An arginine sits on a strand of the target, a DUF4833 domain-containing protein, placing a positive charge among the aromatic and aliphatic side chains of the binding site. Facing it is a minibinder of 63 residues and three helices.

Target sequence: MPPTFSMPTKSLLFIVLTFALFATPVWAQTKDPSPINFPTPKNVDNMLFYLQRDPNTNTLIYALNLKENGNIDASSPIQVYWIRYGEQGQKKDLGYIQRKFAYGIDTKALGGDKYEFRFVSHKKLPFYLQRTHDNSYHASVTINNHTIKVNRLFVRIQGGSFWLPNVKYAEIEGIDEATGKPIVERVSVK

Starting binder: DEEIIEQVEKALEIIKKNDYDPALIFGFFFFLDYVLDNEDISEETYKKIEELVDENLGKYFDE

Here is the predicted structure of the unmutated complex.
């Protein structure tokens, strides 16, 4: 094995390069695997769905934006913000470039309290916001001929470099509207 | 801080060479989120990163 041991700075590069697998196997064989470290948001007002990105526990909340009178804010019907589970669980506004290029959405009113929205980073896939019979709102999307009441989006990374990770796919998790049963669909990010 | 800027520039060039592949853009922002959360970067460096991102991606996202 040629050594890739020659490191310019000791604290950062040493952890990344030396068969990081070694530390993992030793520890994993003595314990049950941890459950998924991704938190499920609880008690989040007006939440439609949330977005998580492997392996980061900081979570994006997509929530209905209501005026004081309880009606949807038609000019901005969905708000987006962080819950910083990787820190202390505080709410935080999105930074400019995160909103503009990654996690923000564009919304188009369709009338009757119905909206089409699209992620700025993936405009090929329309999502819909609409009211149901019970006066609640939900977000939906149709993937592979399944219309899903969306609960969670999960973006999985596999491979690539530290500076440009390879995003493998996104999972859309929710309830299949036709069957009422849980469903997870994969969609290519491309 | 110089190393971070260099890697941002390299990542943006790769994105551009691959016709703004959304998978690469998502991966780039996962890396940026990590850097901004975990690295002690100067305010000057943060502003430079924003400039580079806006300069290299802005027209594509705005049309």
């Amino acid at each position: 094995m040629p050594p890739t041991f020659s490191m310019p700075t000791k604290s950062l590069l040493f952890i990344v390069l030396t068969f990081a697998l070694f530390a993992t196997p030793v520890w994993a064989q003595t314990k049950d695997p941890s459950p998924i470290n991704f938190p499920t948001p609880k008690n989040v007002d007006n939440m439609l769905f949330y977005l998580q990105r492997d392996p980061n526990t900081n979570t994006l909340i997509y929530a209905l934006n209501l005026k004081e009178n309880g009606n949807i804010d038609a000019s901005s019907p969905i708000q987006v913000y962080w819950i910083r589970y990787g820190e202390q669980g505080q709410k935080k506004d999105l930074g400019y470039i995160q909103r503009k290029f990654a996690y923000g959405i564009d919304t188009k009113a369709l009338g009757g309290d119905k909206y089409e929205f699209r992620f700025v980073s993936h405009k090929k896939l329309p999502f819909y916001l609409q009211r149901t019979h019970d006066n609640s709102y939900h977000a939906s999307v149709t993937i592979n001929n399944h219309t899903i009441k969306v609960n969670r989006l999960f973006v999985r990374i596999q491979g690539g470099s530290f500076w440009l990770p390879n995003v493998k796919y996104a999972e859309i998790e929710g309830i299949d509207e036709a069957t009422g049963k849980p469903i997870v669909e994969r969609v290519s990010v491309k | 801080d110089e190393e971070i800027i260099e890697q941002v520039e390299k990542a943006l060039e790769i994105i551009k060479k691959n016709d703004y592949d959304p998978a690469l853009i998502f991966g780039f922002f996962f890396f940026l989120d990590y850097v901004l959360d975990n690295e002690d970067i100067s305010e000057e460096t943060y502003k430079k990163i924003e400039e580079l991102v806006d300069e290299n991606l802005g027209k594509y996202f705005d049309e």

That arginine is R53, and it meets the binder's second helix. The first helix lies against the target loop carrying W163 and L164, while the third meets the target's helical Y96, I97, K100 and F101.

All structures and outcomes here are computed predictions, with no assay behind them. A script makes each variant by mutating the parent, the best design up to that point.

## Variant 1: Q7F/F29L/F30L/D33G

With Q7F/F29L/F30L/D33G, predicted binding is far weaker. In the parent, Q7 touches the target's W163, F29 and F30 cover largely hydrophobic patches, and D33 forms a salt bridge with the target's R53. The variant has no reliable pose. Losing the central rings and the charge could all matter, but their effects cannot be separated here.

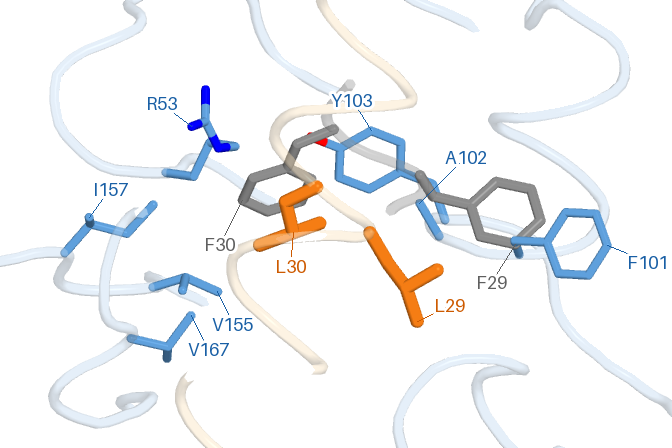
F30L and F29L beside target R53, F101, Y103 and V167, with old side chains gray, new ones orange and target residues blue. These views use one predicted model apiece and draw its polar contacts as dashes; some don't hold up in repeat predictions, and the text doesn't count them.

## Variant 2: F61W

F61W ranks lower than the parent. Near the end of helix 3, the binder's F61 rests against the target's F101 and V120. Tryptophan's larger ring system may not fit there, though the variant's placement is too uncertain to show a clash.

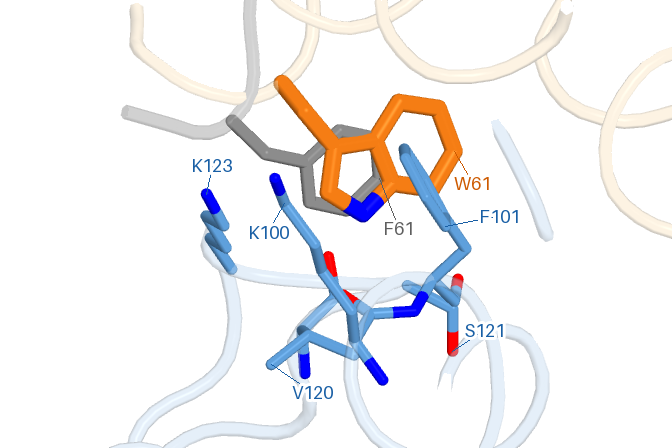
F61W near target F101, V120 and K123.

## Variant 3: D33E

Predicted affinity falls with D33E. Besides pairing with the target's R53, this helix 2 aspartate hydrogen bonds to target Q98 and Y103 and lies against W82. Glutamate keeps the charge but yields no dependable pose, suggesting that its extra methylene puts the carboxylate out of position.

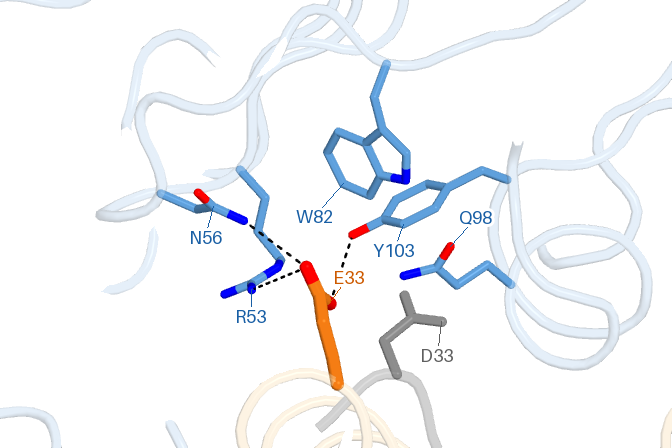
D33E among target R53, W82, Q98 and Y103.

## Variant 4: F29M

F29M comes out about level in the prediction and is not kept. Methionine reaches from helix 2 to the same target residues as phenylalanine: I97, F101 and A102. A flexible hydrophobic chain apparently can stand in for the ring.

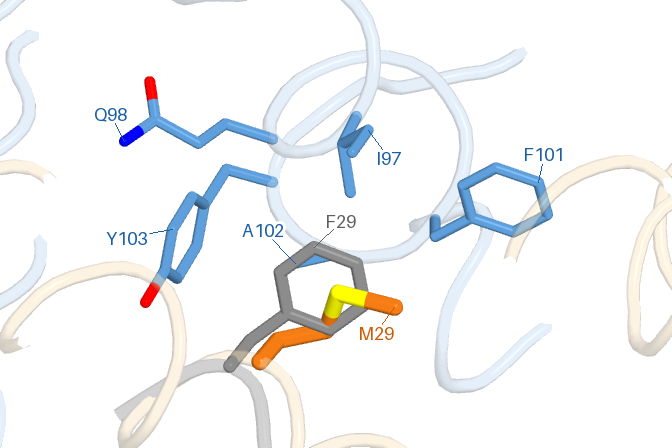
F29M beside target I97, F101 and A102.

## Variant 5: I15D

I15D weakens predicted binding. The parent's isoleucine, on helix 1, only grazes the target's L164, yet the variant cannot be placed reliably. That faint contact explains little, though a charge may be unwelcome beside leucine or may unsettle the binder's fold.

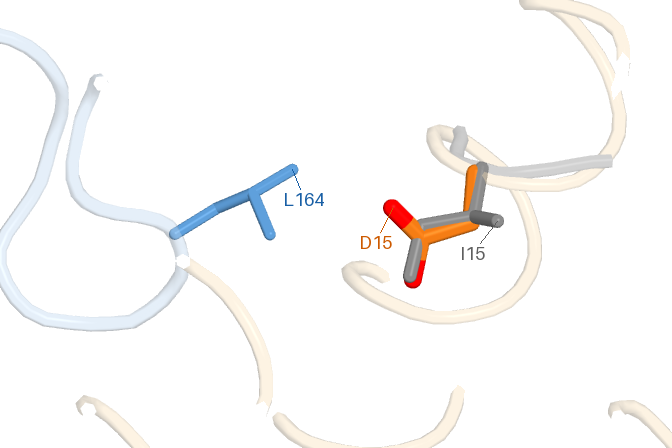
I15D near target L164, with the variant laid onto the parent's pose.

## Variant 6: F61M

Predicted affinity is essentially unchanged by F61M, so the parent stays. Methionine keeps the contact with target F101 and loses V120, while a backbone hydrogen bond forms with target K123. The loss and gain may offset each other.

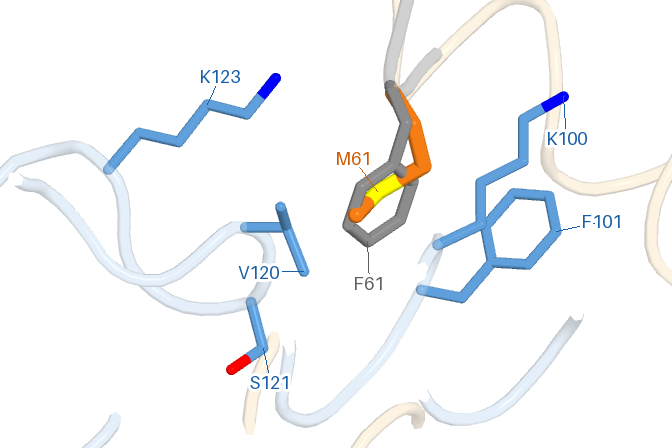
F61M near target F101, V120 and K123.

## Variant 7: D21E/F26R/D33N/E39Q

D21E/F26R/D33N/E39Q comes out far behind in the prediction, with no trustworthy pose. The binder's loop residues D21 and E39 have little or no target contact to lose. The helix 2 mutations look more disruptive: F26R brings a charge to where a ring meets target S121, V167 and V189, and D33N neutralizes the partner of target R53.

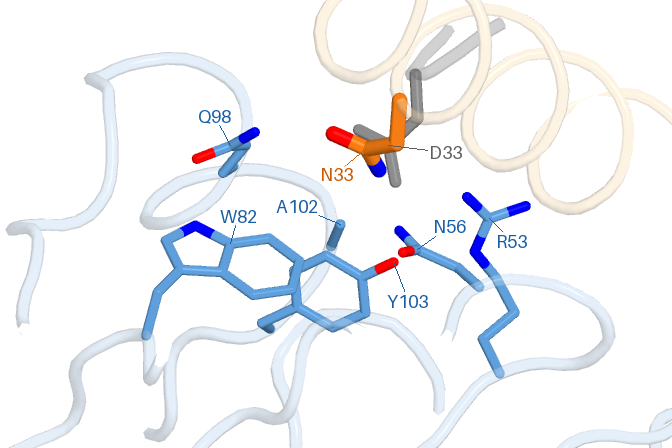
D33N among target R53, W82, Q98, A102 and Y103.

## Variant 8: F29Y

With F29Y, predicted affinity falls and the binding geometry becomes uncertain. Tyrosine adds only a hydroxyl to the ring facing the target's I97, F101 and A102. Since methionine is tolerated here, the trouble may be a polar group held rigidly against a nonpolar patch.

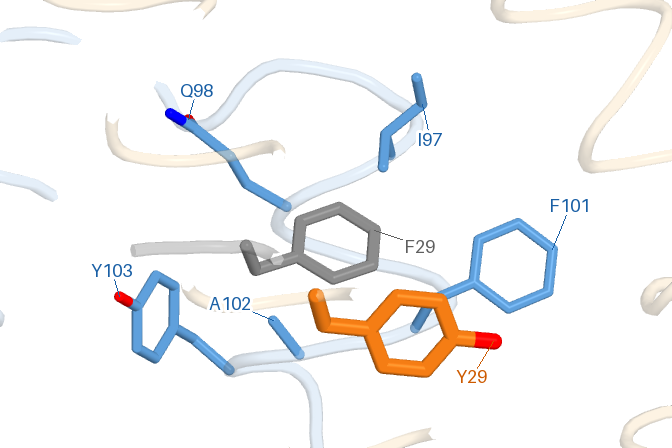
F29Y beside target I97, F101 and A102.

## Variant 9: L36Y

L36Y ranks about the same as the parent and is set aside. On helix 2, leucine skims the target's Q98, and tyrosine skims both I97 and Q98. The binder's L32 also gains contact with I97, without evident benefit.

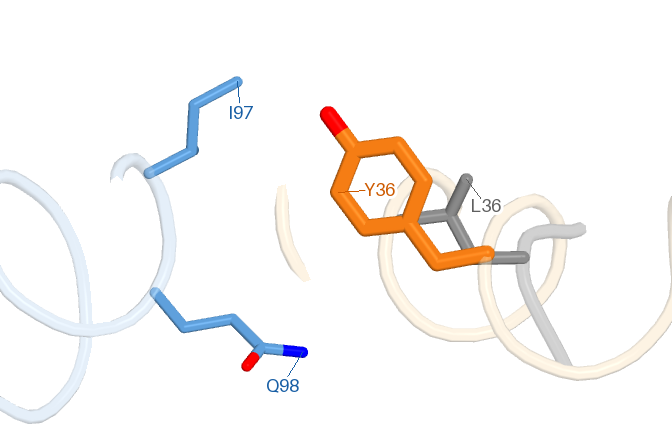
L36Y next to target I97 and Q98.

## Variant 10: D33N

D33N alone makes predicted binding far weaker, leaving no reliable pose. Asparagine is close to aspartate in size and can still hydrogen bond, but it cannot form a salt bridge with the target's R53. Taken with the smaller loss from glutamate, this suggests that charge matters most and reach matters too. It could also account for much of the drop in variant 7.

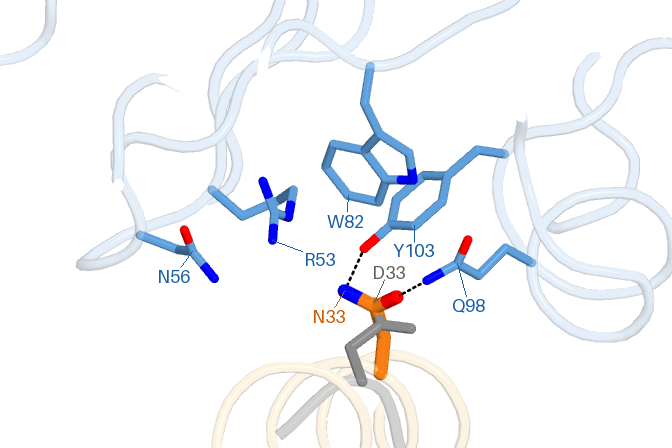
D33N among target R53, N56, W82, Q98 and Y103.

## Variant 11: L57V

L57V comes out behind in the prediction. The parent's leucine extends from helix 3 to the target's F101. Valine is shorter and less suited to helices, either of which might hurt, but the pose is too uncertain to tell.

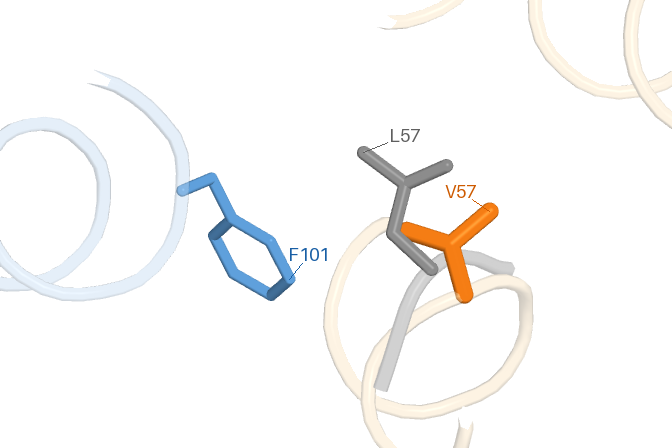
L57V beside target F101.

## Variant 12: Q7D

Predicted affinity rises with Q7D, and this variant becomes the parent. Aspartate lies against the target's W163, as glutamine does. Elsewhere, binder A11, F26 and F28 gain contacts with target L164, R53 and W163 respectively, while F26 leaves target S121 and F30 leaves target V155. The benefit may come from this resettling of the interface.

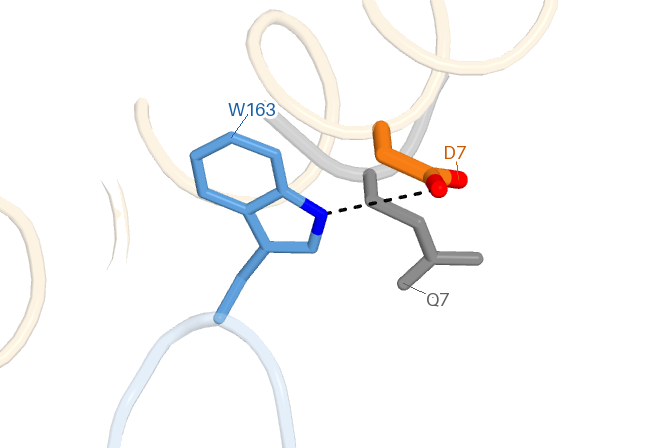
Q7D beside target W163.

## Variant 13: F26L

F26L ranks higher and is carried forward. The parent's ring touches target R53, Y103, V155 and V167, of which leucine keeps only V167. Lost contacts do not explain a gain, although a smaller hydrophobic side chain might ease crowding.

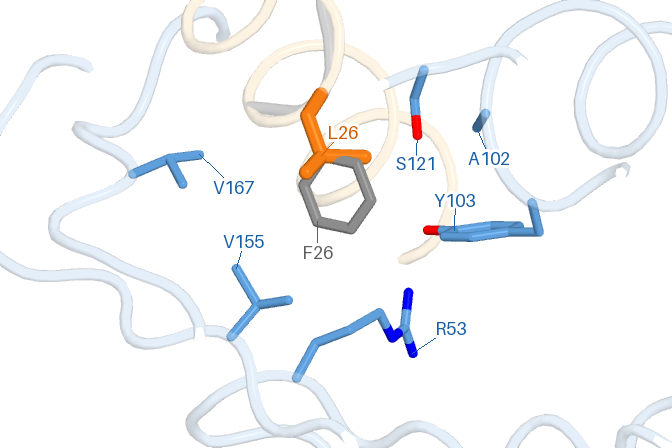
F26L among target R53, Y103, V155 and V167.

## Variant 14: V53T

Predicted binding is weaker with V53T. On the binder's third helix, threonine touches target I97 and F101 just as valine does, but it swaps a methyl for a hydroxyl, probably a poor match for those nonpolar neighbors. Binder V8 and F28 also lose target W163, and F29 loses target Q98, while D37 gains a hydrogen bond to target N56.

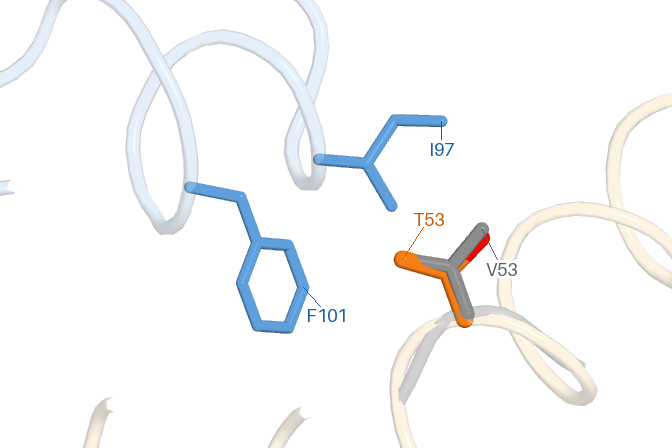
V53T beside target I97 and F101, with the parent laid onto the new pose.

## Variant 15: A23G/F29I/D54V/G58T

A23G/F29I/D54V/G58T ranks lower. Binder position 23 stays marginal, and I29 keeps target F101 and A102 but loses I97 and Q98. V54 still touches target Y96, but gives up aspartate's hydrogen bond to it and the salt bridge to target K100, which T58 now contacts. Those lost polar bonds are a plausible cost, though no mutation is isolated.

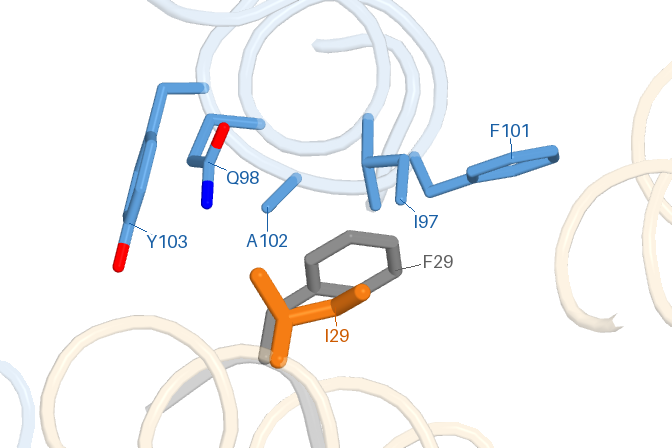
F29I beside target I97, Q98, F101 and A102.

## Variant 16: F29I

F29I by itself also lowers predicted affinity. Isoleucine retains target I97, F101 and A102 but not Q98. Nearby contacts shift: binder F30 loses target I157, and target I97 trades binder V53 for L32. Unlike methionine, isoleucine branches next to the backbone, which may change how helix 2 seats.

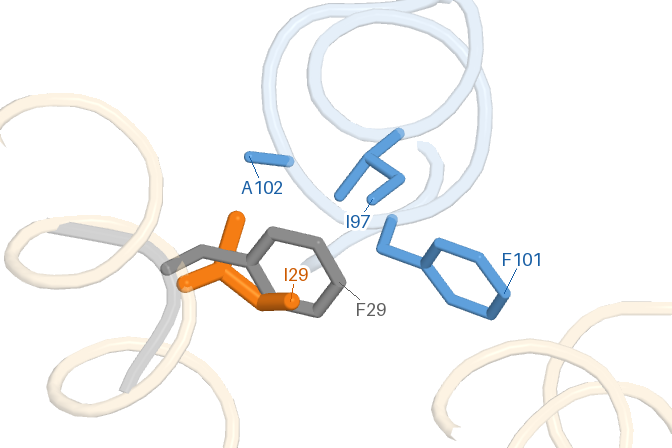
F29I beside target I97, F101 and A102, with the parent laid onto the new pose.

## Variant 17: F29I/L36F/E39M/F61Y

F29I/L36F/E39M/F61Y comes out ahead in the prediction, and all four mutations are kept. I29 again loses target Q98, but F36 now lies against both I97 and Q98, where leucine only brushes Q98. Y61 adds target K100 and V120 to the parent's F101 contact, and loop position 39 makes no consistent contact before or after.

Among other shifts, binder F30 gains a backbone hydrogen bond to target R53, and F28 moves from target W163 to L164. Since F29I alone ranks lower, its companions seem to compensate for it or change its fit, but none can be credited individually.

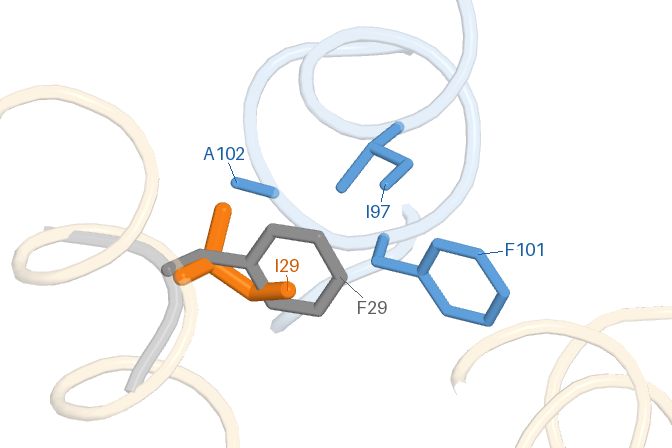
F29I near target I97, F101 and A102, with the parent superimposed on the new pose.

## Variant 18: I25R

I25R strengthens predicted binding and is kept. Neither side chain at this helix 2 position touches the target consistently, so contacts offer no explanation. Arginine may simply suit the binder's surface better.

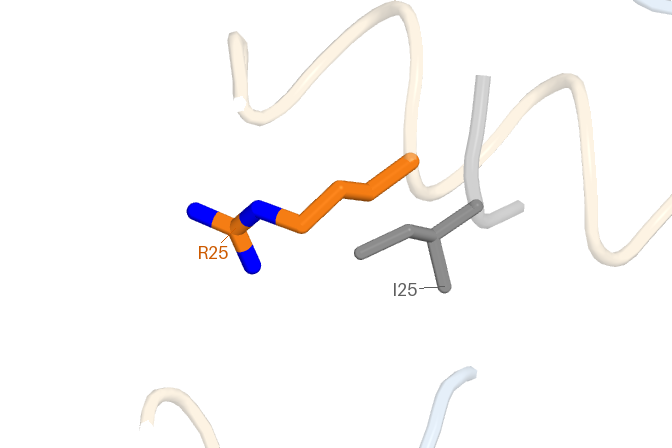
I25R, with no target residue close enough to be drawn.

## The resulting design

The best design carries Q7D/I25R/F26L/F29I/L36F/E39M/F61Y. It ranks far higher than the start, and its interface is predicted with confidence.

Final binder: DEEIIEDVEKALEIIKKNDYDPALRLGFIFFLDYVFDNMDISEETYKKIEELVDENLGKYYDE

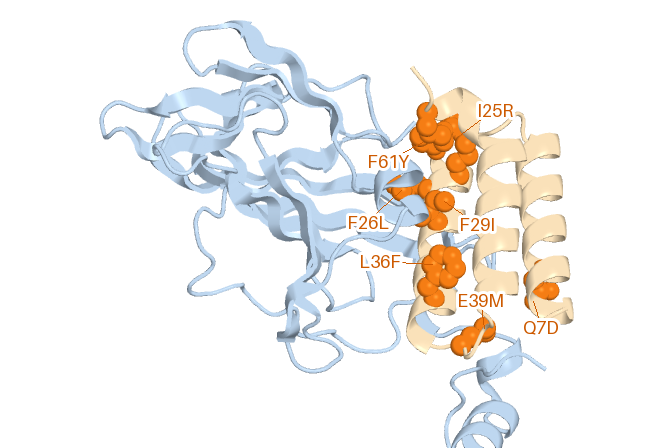
The final complex, with the target pale blue, the binder pale orange and side chains that differ from the start as orange spheres.

## What this target wants

The predictions favor an aspartate at binder position 33, paired with target R53 and hydrogen bonded to Q98 and Y103. Around it, they favor hydrophobic side chains on helix 2: leucine over phenylalanine at 26, near target V167, and a nonpolar residue at 29, against target I97, F101 and A102. Phenylalanine and methionine both serve at 29, while isoleucine comes out ahead only alongside F36, M39 and Y61. Binder F30 covers target V155, I157 and V167, though it is never mutated alone.

On helix 3, the predictions favor valine at 53 and leucine at 57 against target F101, with phenylalanine, methionine or, in combination, tyrosine at 61. The target's F162, W163 and L164 loop meets mostly hydrophobic binder residues, plus D7, which hydrogen bonds to W163 in the final model. That model also has salt bridges from binder D54 and D62 to target K100, D37 to R84 and D21 to K190, none tested in isolation.

The changes to avoid, by these predictions, are neutralizing or lengthening the binder's D33, adding polar groups at 15, 29 or 53, shortening L57 to valine, and placing tryptophan at 61.